# Side-chain replacements in a nanobody against an HNH domain-containing protein

The target was an HNH domain-containing protein from Actinomycetes, possibly just one domain of it, and the binder was a nanobody (VHH).

Target sequence: MAQLKVESAGKCMYCESFVDDVSYAAVEHVRPKSKFPDQVLEWGNLGIVCTRCNTNKGSYWTDDESLTLINPYQDDVEAHLSFHGPMTMARVGSSRGENTVRKLQFSQRVDLLISRAAQMENLYTLITAWATAEDGSELKELRAEDVRAAIGKGVEYAGVLRAFARRSGFPVTGD

Starting binder: EVQLVESGGGVVQPGGSLRLSCVASRINLFFSFIAWYRQTPGNQRDWLATIFLHFFLEYADSVKGRFTVSRDNAKNTVYLQMNSLRPEDTALYYCRDMLLDYWGQGTLVTVSS

Here is the predicted structure of the unmutated complex.
């Protein structure tokens, strides 16, 4: 449990909400134990998931490779999903992306969207401060560090925040 | 219960401008994830633009630079300002609350000489 939390940065593998509250934490089997009992303890089959994503996913699995849920530990997430503000959306042409958004109900979870928007508003303030600083100044670099800290891979909703920073013109680098 | 009502459609010559309005009842549009779409006959609705809070604005490439979304909080109204209109902009235009999945009835824009 503790090592899986460290490796996931304490975040739900699907929505990136922090799961440090034990009442919301779950260990998720990417391949359900009821359908793949021989893979229950494999690390490639484990992930941290919040209560809402766990409930919505249930024991869903499919042999149809075009309908499998996106596994952020194994898949190229950006090939299948994108962010429109705080909303996770499927990329055009990705059946797996569409199924993931539908099964995890990303467009119906108003509290998730509000939580993501609060983080985006904070990031907007940091990016605006950075953008108004004089190019090449020490102040601009200090403010760039504040933005980088706010979009690190370990922060809550890092995917949404990095996408927002990119659209706002901030030079976002890899992980 | 929740209603979104579009207005401002009409007939305009190519190169002209129109401003569409989306007025809401029983929801506060400032906290709403509001998008504009359009639909031509026989086609699916195409996303055009989105506004959320005071900082998130996004446009489809097909309208970027010509269309502008804005909001008047006192009137609980979202606007779509359409400039440099082209015949291919002829469509039924909708506003949508993307969080609640409510659509207006649409307002028709015709661009013809």
């Amino acid at each position: 449990m503790a090592q899986l939390k460290v490796e996931s940065a304490g975040k739900c593998m699907y929505c990136e909400s922090f799961v440090d509250d034990v009442s919301y934490a779950a260990v998720e089997h990417v391949r359900p134990k009821s359908k793949f009992p021989d893979q229950v303890l494999e690390w490639g089959n484990l992930g941290i998931v919040c209560t809402r994503c766990n409930t919505n996913k249930g024991s869903y699995w499919t042999d149809d490779e075009s309908l499998t849920l996106i596994n952020p530990y194994q898949d190229d997430v950006e090939a299948h999903l994108s962010f429109h503000g705080p909303m996770t959306m499927a990329r055009v042409g990705s059946s797996r992306g569409e199924n993931t958004v539908r099964k995890l109900q990303f467009s119906q979870r108003v509290d998730l969207l509000i939580s993501r928007a609060a983080q985006m508003e904070n990031l907007y303030t940091l990016i605006t401060a950075w953008a108004t600083a004089e190019d090449g100044s020490e102040l601009k670099e200090l403010r760039a560090e504040d933005v980088r800290a706010a979009i690190g891979k370990g922060v809550e909703y890092a995917g949404v925040l990095r996408a927002f920073a990119r659209r706002s013109g901030f030079p976002v680098t890899g992980d | 219960e929740v209603q979104l009502v579009e207005s401002g459609g009409g007939v305009v010559q190519p190169g002209g401008s129109l401003r569409l309005s989306c007025v809401a009842s029983r929801i506060n549009l400032f906290f709403s994830f509001i998008a504009w779409y359009r639909q031509t006959p026989g086609n699916q609705r195409d996303w055009l633009a989105t506004i959320f809070l005071h900082f998130f604005l996004e446009y489809a490439d097909s309208v970027k630079g010509r269309f502008t979304v804005s909001r008047d909080n006192a009137k609980n109204t979202v606007y779509l300002q359409m400039n440099s209109l082209r015949p291919e902009d002829t469509a039924l235009y909708y506003c949508r609350d993307m969080l609640l999945d409510y659509w207006g009835q649409g307002t028709l824009v015709t661009v013809s000489s």

The site comprised target strand and loop residues between H84 and M89, a helical surface spanning S107 to Y124, and the helical residues F164 and R167. Numbering is sequential along each chain and follows no antibody scheme. All structures and binding effects were computed rather than measured.

## 1. Binder positions 55 and 99

With F to W at position 55 in CDR2 and L to V at position 99 in CDR3, the binder's predicted grip tightened greatly. The starting design had no reliable placement on the target. Now binder W55 lay against target A117, M120, E121, Y124 and F164, while binder V99 met target Q108 and V110. The broad indole plausibly suited this largely nonpolar patch, although either replacement could have driven the gain. This variant became the baseline.

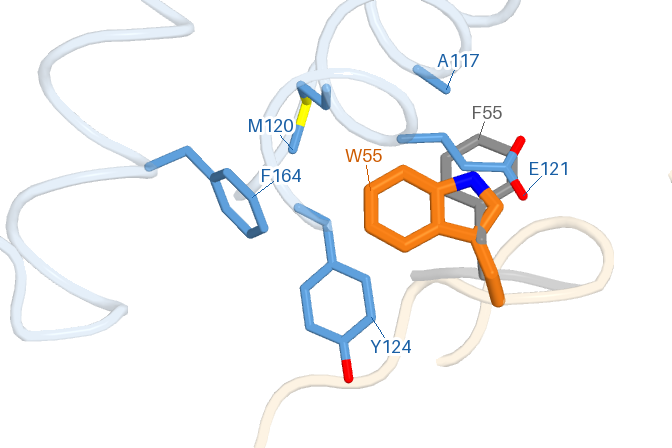
F to W at position 55 beside target A117, M120, E121, Y124 and F164, with the old binder overlaid on the new pose (old side chain gray, new orange, target residues blue). The close-ups each come from a single predicted structure, whose polar contacts are dashed; the discussion ignores those that don't recur across predictions.

## 2. Binder positions 53 and 99

L to K at position 53 in CDR2, with V to A at position 99, probably left the binder holding much less tightly. Binder L53 had only grazed target A117, and binder V99 had rested on target Q108 and V110. No dependable pose remained, perhaps because of charge near a nonpolar surface or the loss of valine's methyl groups. The baseline stood.

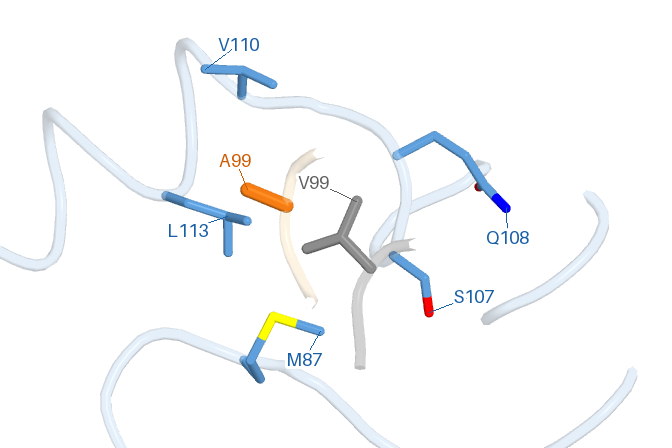
V to A at position 99, with target M87, S107, Q108, V110 and L113.

## 3. Binder positions 52 and 56

Predicted binding deteriorated sharply after F to T at position 52 and F to M at position 56, both in CDR2. Binder F52 had covered target P86, L113 and A117, and binder F56 had covered target G85, P86 and M120. The variant could not be placed reliably, suggesting that at least one ring supplied important hydrophobic packing. Neither replacement was kept.

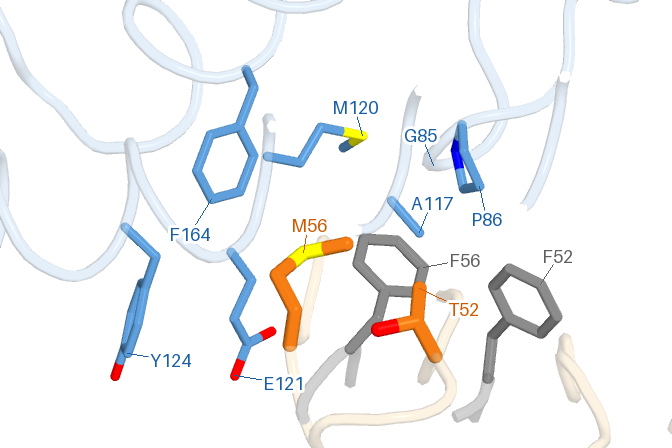
F to T at position 52 and F to M at position 56, near target G85, P86, A117 and M120.

## 4. Binder positions 33 and 53

With F to Y at position 33 in CDR1 and L to I at position 53, the modelled complex seemed far more loosely bound. Binder F33 had nestled against target H84, P86 and M87, but the variant's position was uncertain. A hydroxyl may have been costly to bury there, or isoleucine's branching may have disturbed CDR2. Both were discarded.

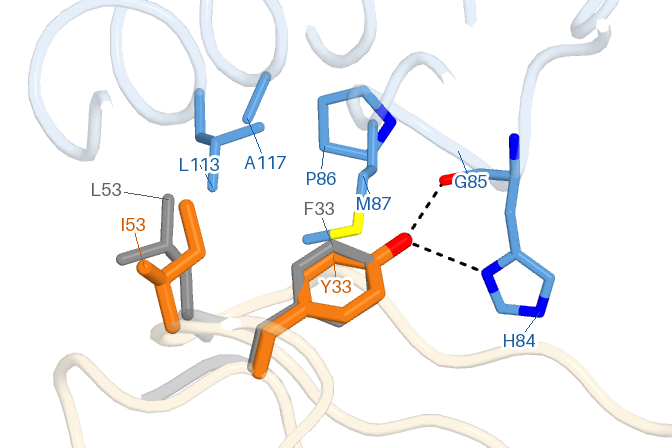
F to Y at position 33 and L to I at position 53, near target H84, P86, M87 and A117.

## 5. Binder positions 33 and 52

Once the binder acquired F to L at position 33 and F to V at position 52, the complex was expected to be much less stable. Both rings had touched target P86, and no convincing pose emerged without them. Smaller aliphatic groups presumably could not fill the same space, despite being hydrophobic. The baseline was unchanged.

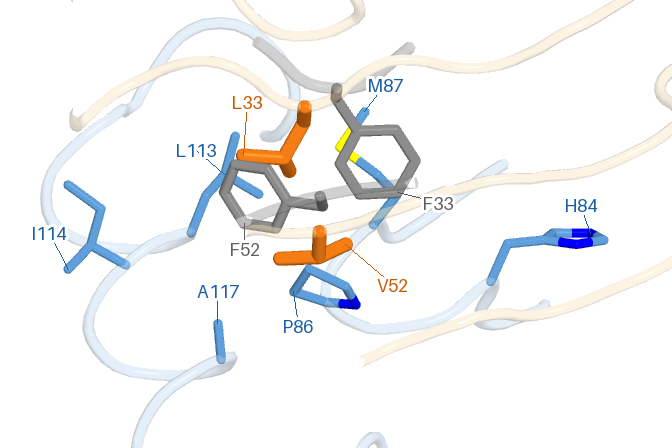
F to L at position 33 and F to V at position 52, near target P86, M87, L113 and A117.

## 6. Binder positions 33 and 53

Predicted affinity was compromised by F to L at position 33 with L to M at position 53. Binder L33 still reached target M87 but lost target H84 and P86, while binder M53 merely brushed target A117, as leucine had. The setback was milder than in variant 5, hinting that losing binder F52 had added to the damage there. Neither replacement was carried forward.

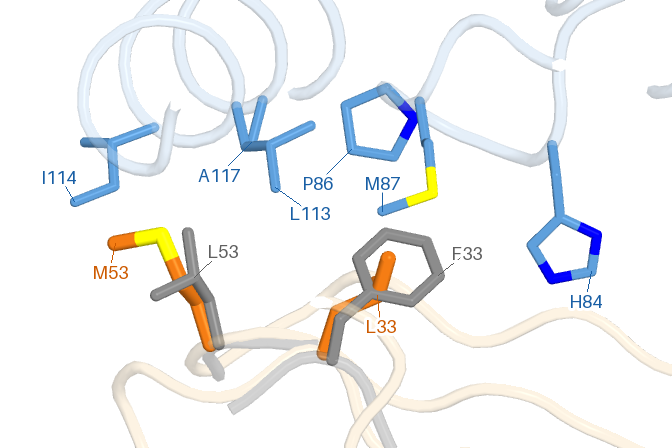
F to L at position 33 and L to M at position 53, near target H84, P86, M87 and A117.

## 7. Binder positions 56 and 100

The computed grip of the variant with F to Y at position 56 and L to S at position 100 tightened. Binder Y56 stayed against target G85 and M120, gave up packing with target P86, and gained a hydrogen bond to the target's G85 backbone. In the binder's CDR3, neither L100 nor S100 made lasting contact. A ring that also offered a hydrogen bond was the likelier explanation, though it was never tested alone. Both replacements entered the baseline.

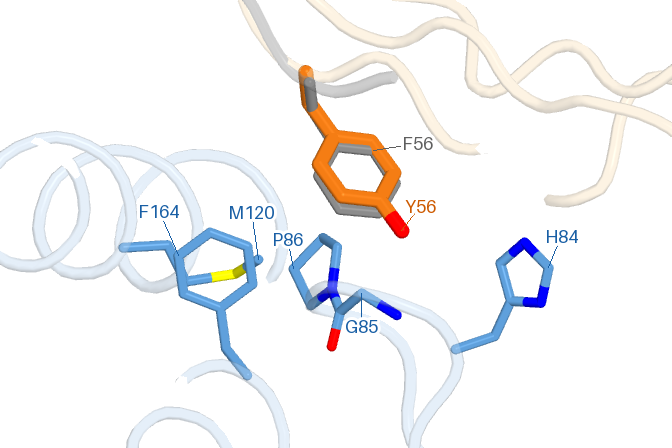
F to Y at position 56, with target H84, G85, P86, M120 and F164.

## 8. Binder positions 59 and 99

Y to W at position 59 in CDR2, with V to A at position 99, probably left the binder less tightly attached. Either ring at binder position 59 only skimmed target R167. Binder A99 traded valine's packing against target Q108 and V110 for glancing contact with target M87, S107 and Q108, suggesting that alanine was too small. The baseline stood.

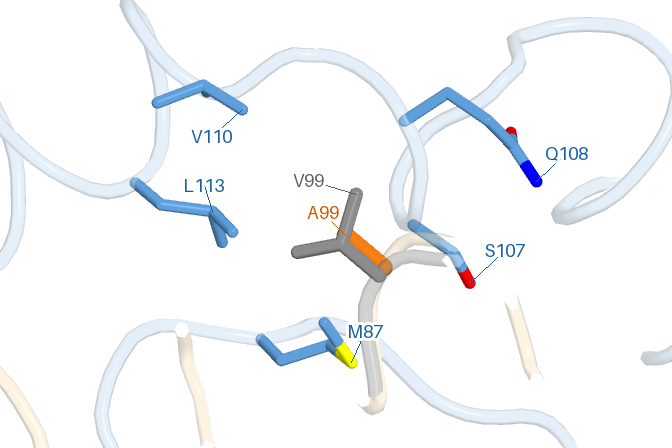
V to A at position 99, with target M87, S107, Q108, V110 and L113.

## 9. Binder positions 31 and 55

After F to Y at position 31 in CDR1 and W to I at position 55, modelled binding deteriorated. Binder Y31 lost phenylalanine's contact with target I114, and binder I55 retained only target A117 and E121. Elsewhere, binder F52 lost its packing with target P86, binder V99 its packing with target V110, and binder H54 its hydrogen bond to target E121. These scattered losses suggested that the whole interface had shifted. The variant was dropped.

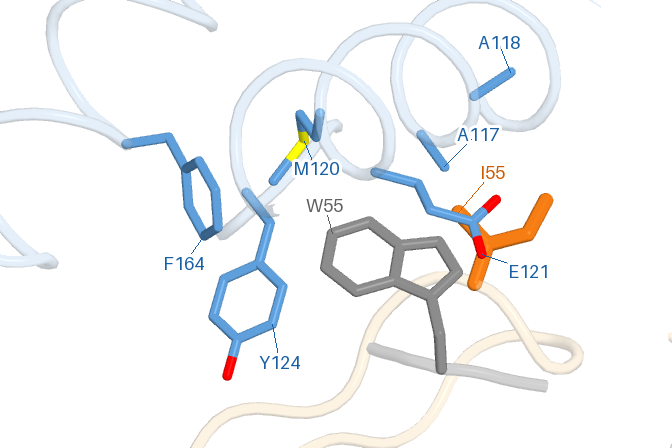
W to I at position 55, with target A117, M120, E121, Y124 and F164.

## 10. Binder positions 31 and 52

With F to G at position 31 and F to L at position 52, the predicted complex seemed much looser. Binder F31 had leaned on target I114, and binder F52 on target P86, L113, I114 and A117. No trustworthy pose survived, possibly because hydrophobic coverage shrank or glycine made CDR1 too flexible. Neither replacement was kept.

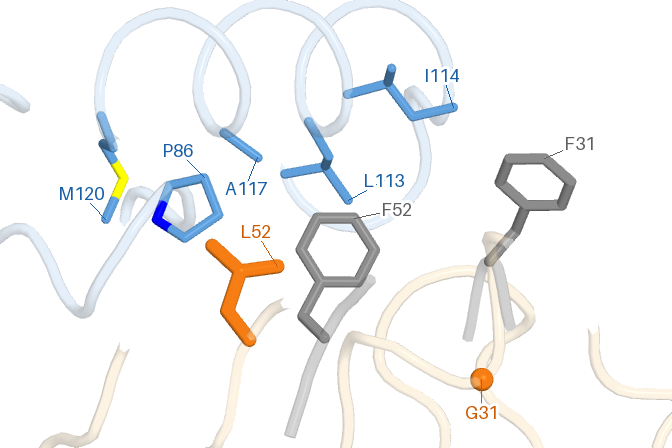
F to G at position 31 and F to L at position 52, near target P86, L113, I114 and A117.

## 11. Binder positions 29 and 58

Given L to V at position 29 in CDR1 and E to D at position 58 in CDR2, the complex was expected to be more stable. Binder position 29 made no persistent contact before or after, and binder D58 kept glutamate's salt bridge to target R167. Elsewhere, binder M98 gained packing against target H84. The shorter acid may have adjusted how the binder sat, but the contacts did not settle the cause. This variant became the baseline.

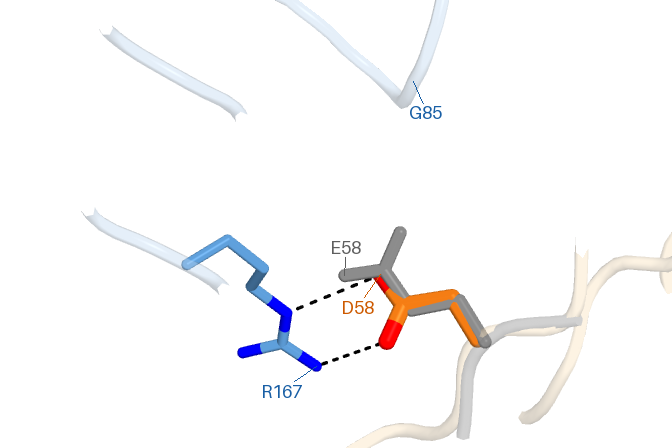
E to D at position 58, with target G85 and R167.

## 12. Binder positions 31 and 59

For F to M at position 31 with Y to G at position 59, predicted affinity was severely compromised. In this baseline, binder F31 only grazed target V110, while binder Y59 hydrogen-bonded through its backbone to target R167. Glycine could in principle keep that bond, so the contacts did not explain why the pose became unreliable. Added flexibility was one possibility. Both replacements were discarded.

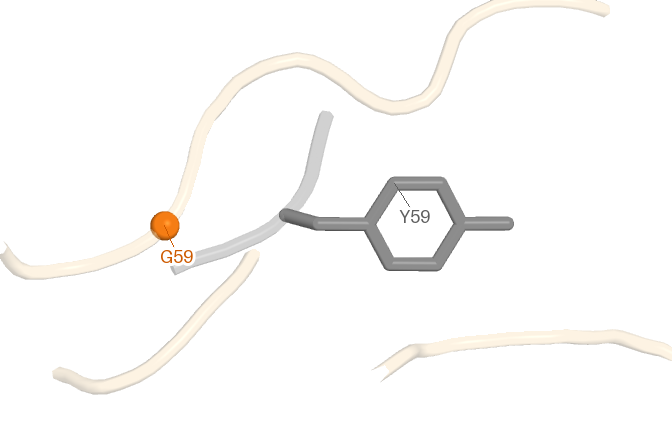
Y to G at position 59, with no target residue near enough to draw.

## 13. Binder positions 98 and 99

With M to H at position 98 and V to L at position 99, both in CDR3, the modelled grip loosened. Binder H98 kept target M87 and M89 but lost target H84, and binder L99 kept target V110 but lost target Q108. Flexible methionine and compact valine may have followed this surface more closely. The baseline was retained.

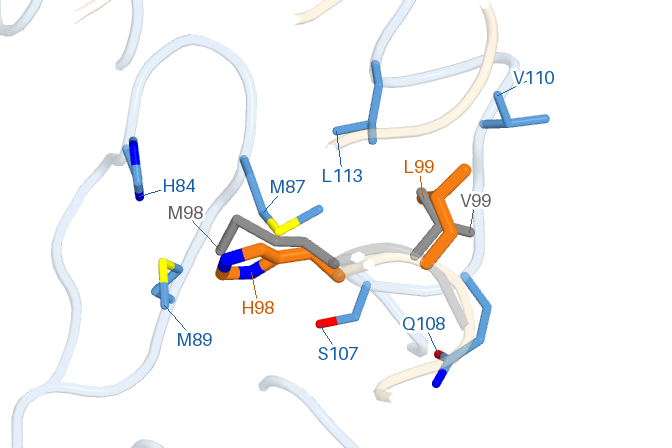
M to H at position 98 and V to L at position 99, near target H84, M87, M89, Q108 and V110.

## 14. Binder positions 55 and 98

W to R at position 55 and M to W at position 98 probably left the binder far more weakly bound. The variant had no clear placement. Arginine brought charge where binder W55 had covered target M120, Y124 and F164, which nearby target E121 may not have offset. Tryptophan may also have crowded target H84, M87 and M89. Neither was adopted.

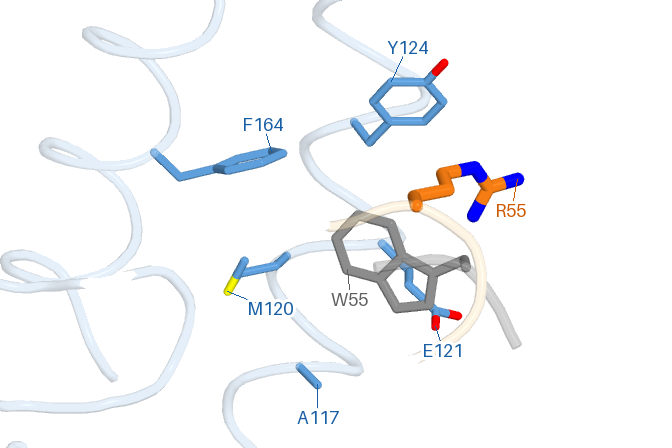
W to R at position 55, with target A117, M120, E121, Y124 and F164.

## 15. Binder positions 55 and 98

After W to S at position 55 and M to T at position 98, computed binding deteriorated greatly. No credible pose was found. These small polar side chains presumably could not replace the packing of binder W55 on the target's helices and binder M98 on its strands. The baseline stood.

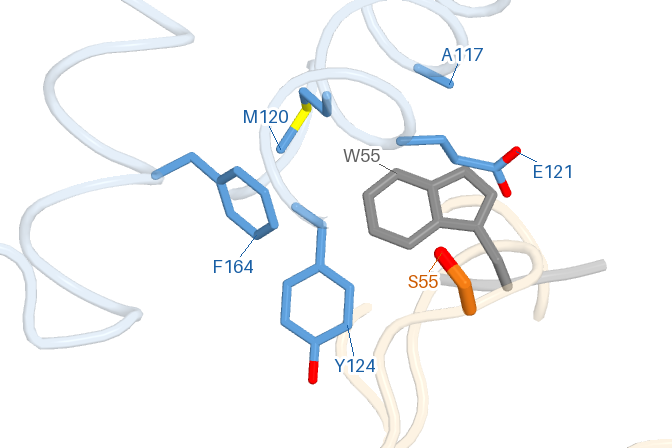
W to S at position 55, with target A117, M120, E121, Y124 and F164.

## What the predictions favored

The best design was variant 11, predicted to bind far better than the start. It carried the replacements V29, W55, Y56, D58, V99 and S100.

Final binder: EVQLVESGGGVVQPGGSLRLSCVASRINVFFSFIAWYRQTPGNQRDWLATIFLHWYLDYADSVKGRFTVSRDNAKNTVYLQMNSLRPEDTALYYCRDMVSDYWGQGTLVTVSS

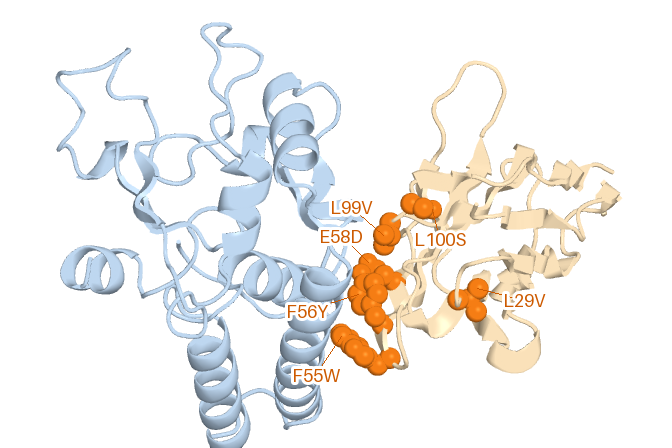
The whole final complex, with the target pale blue, the binder pale orange and side chains that differ from the start as orange spheres.

The predictions favored an aromatic core in the binder: F33 against target H84, P86 and M87; F52 between target P86 and the helix around L113; W55 across the target patch around M120 and Y124; and Y56 hydrogen-bonded to the target's G85 backbone. In CDR3, they favored flexible, nonpolar M98 on the target's strands and compact V99 against target Q108 and V110.

Polar contacts completed the modelled interface. Binder T50 and framework W47 hydrogen-bonded to target H84, and binder H54 to target E121. Target R167 formed salt bridges with binder D58 and framework D61, and a hydrogen bond with the binder's Y59 backbone. Of these binder positions, only 58 and 59 were varied.

Because replacements came in pairs, each individual preference remained an inference. Overall, the predictions disfavored removing the core rings, adding a hydroxyl at binder position 33, placing positive charge at 53 or 55, introducing glycine at 31 or 59, and exchanging methionine at 98 or valine at 99 for the alternatives tried.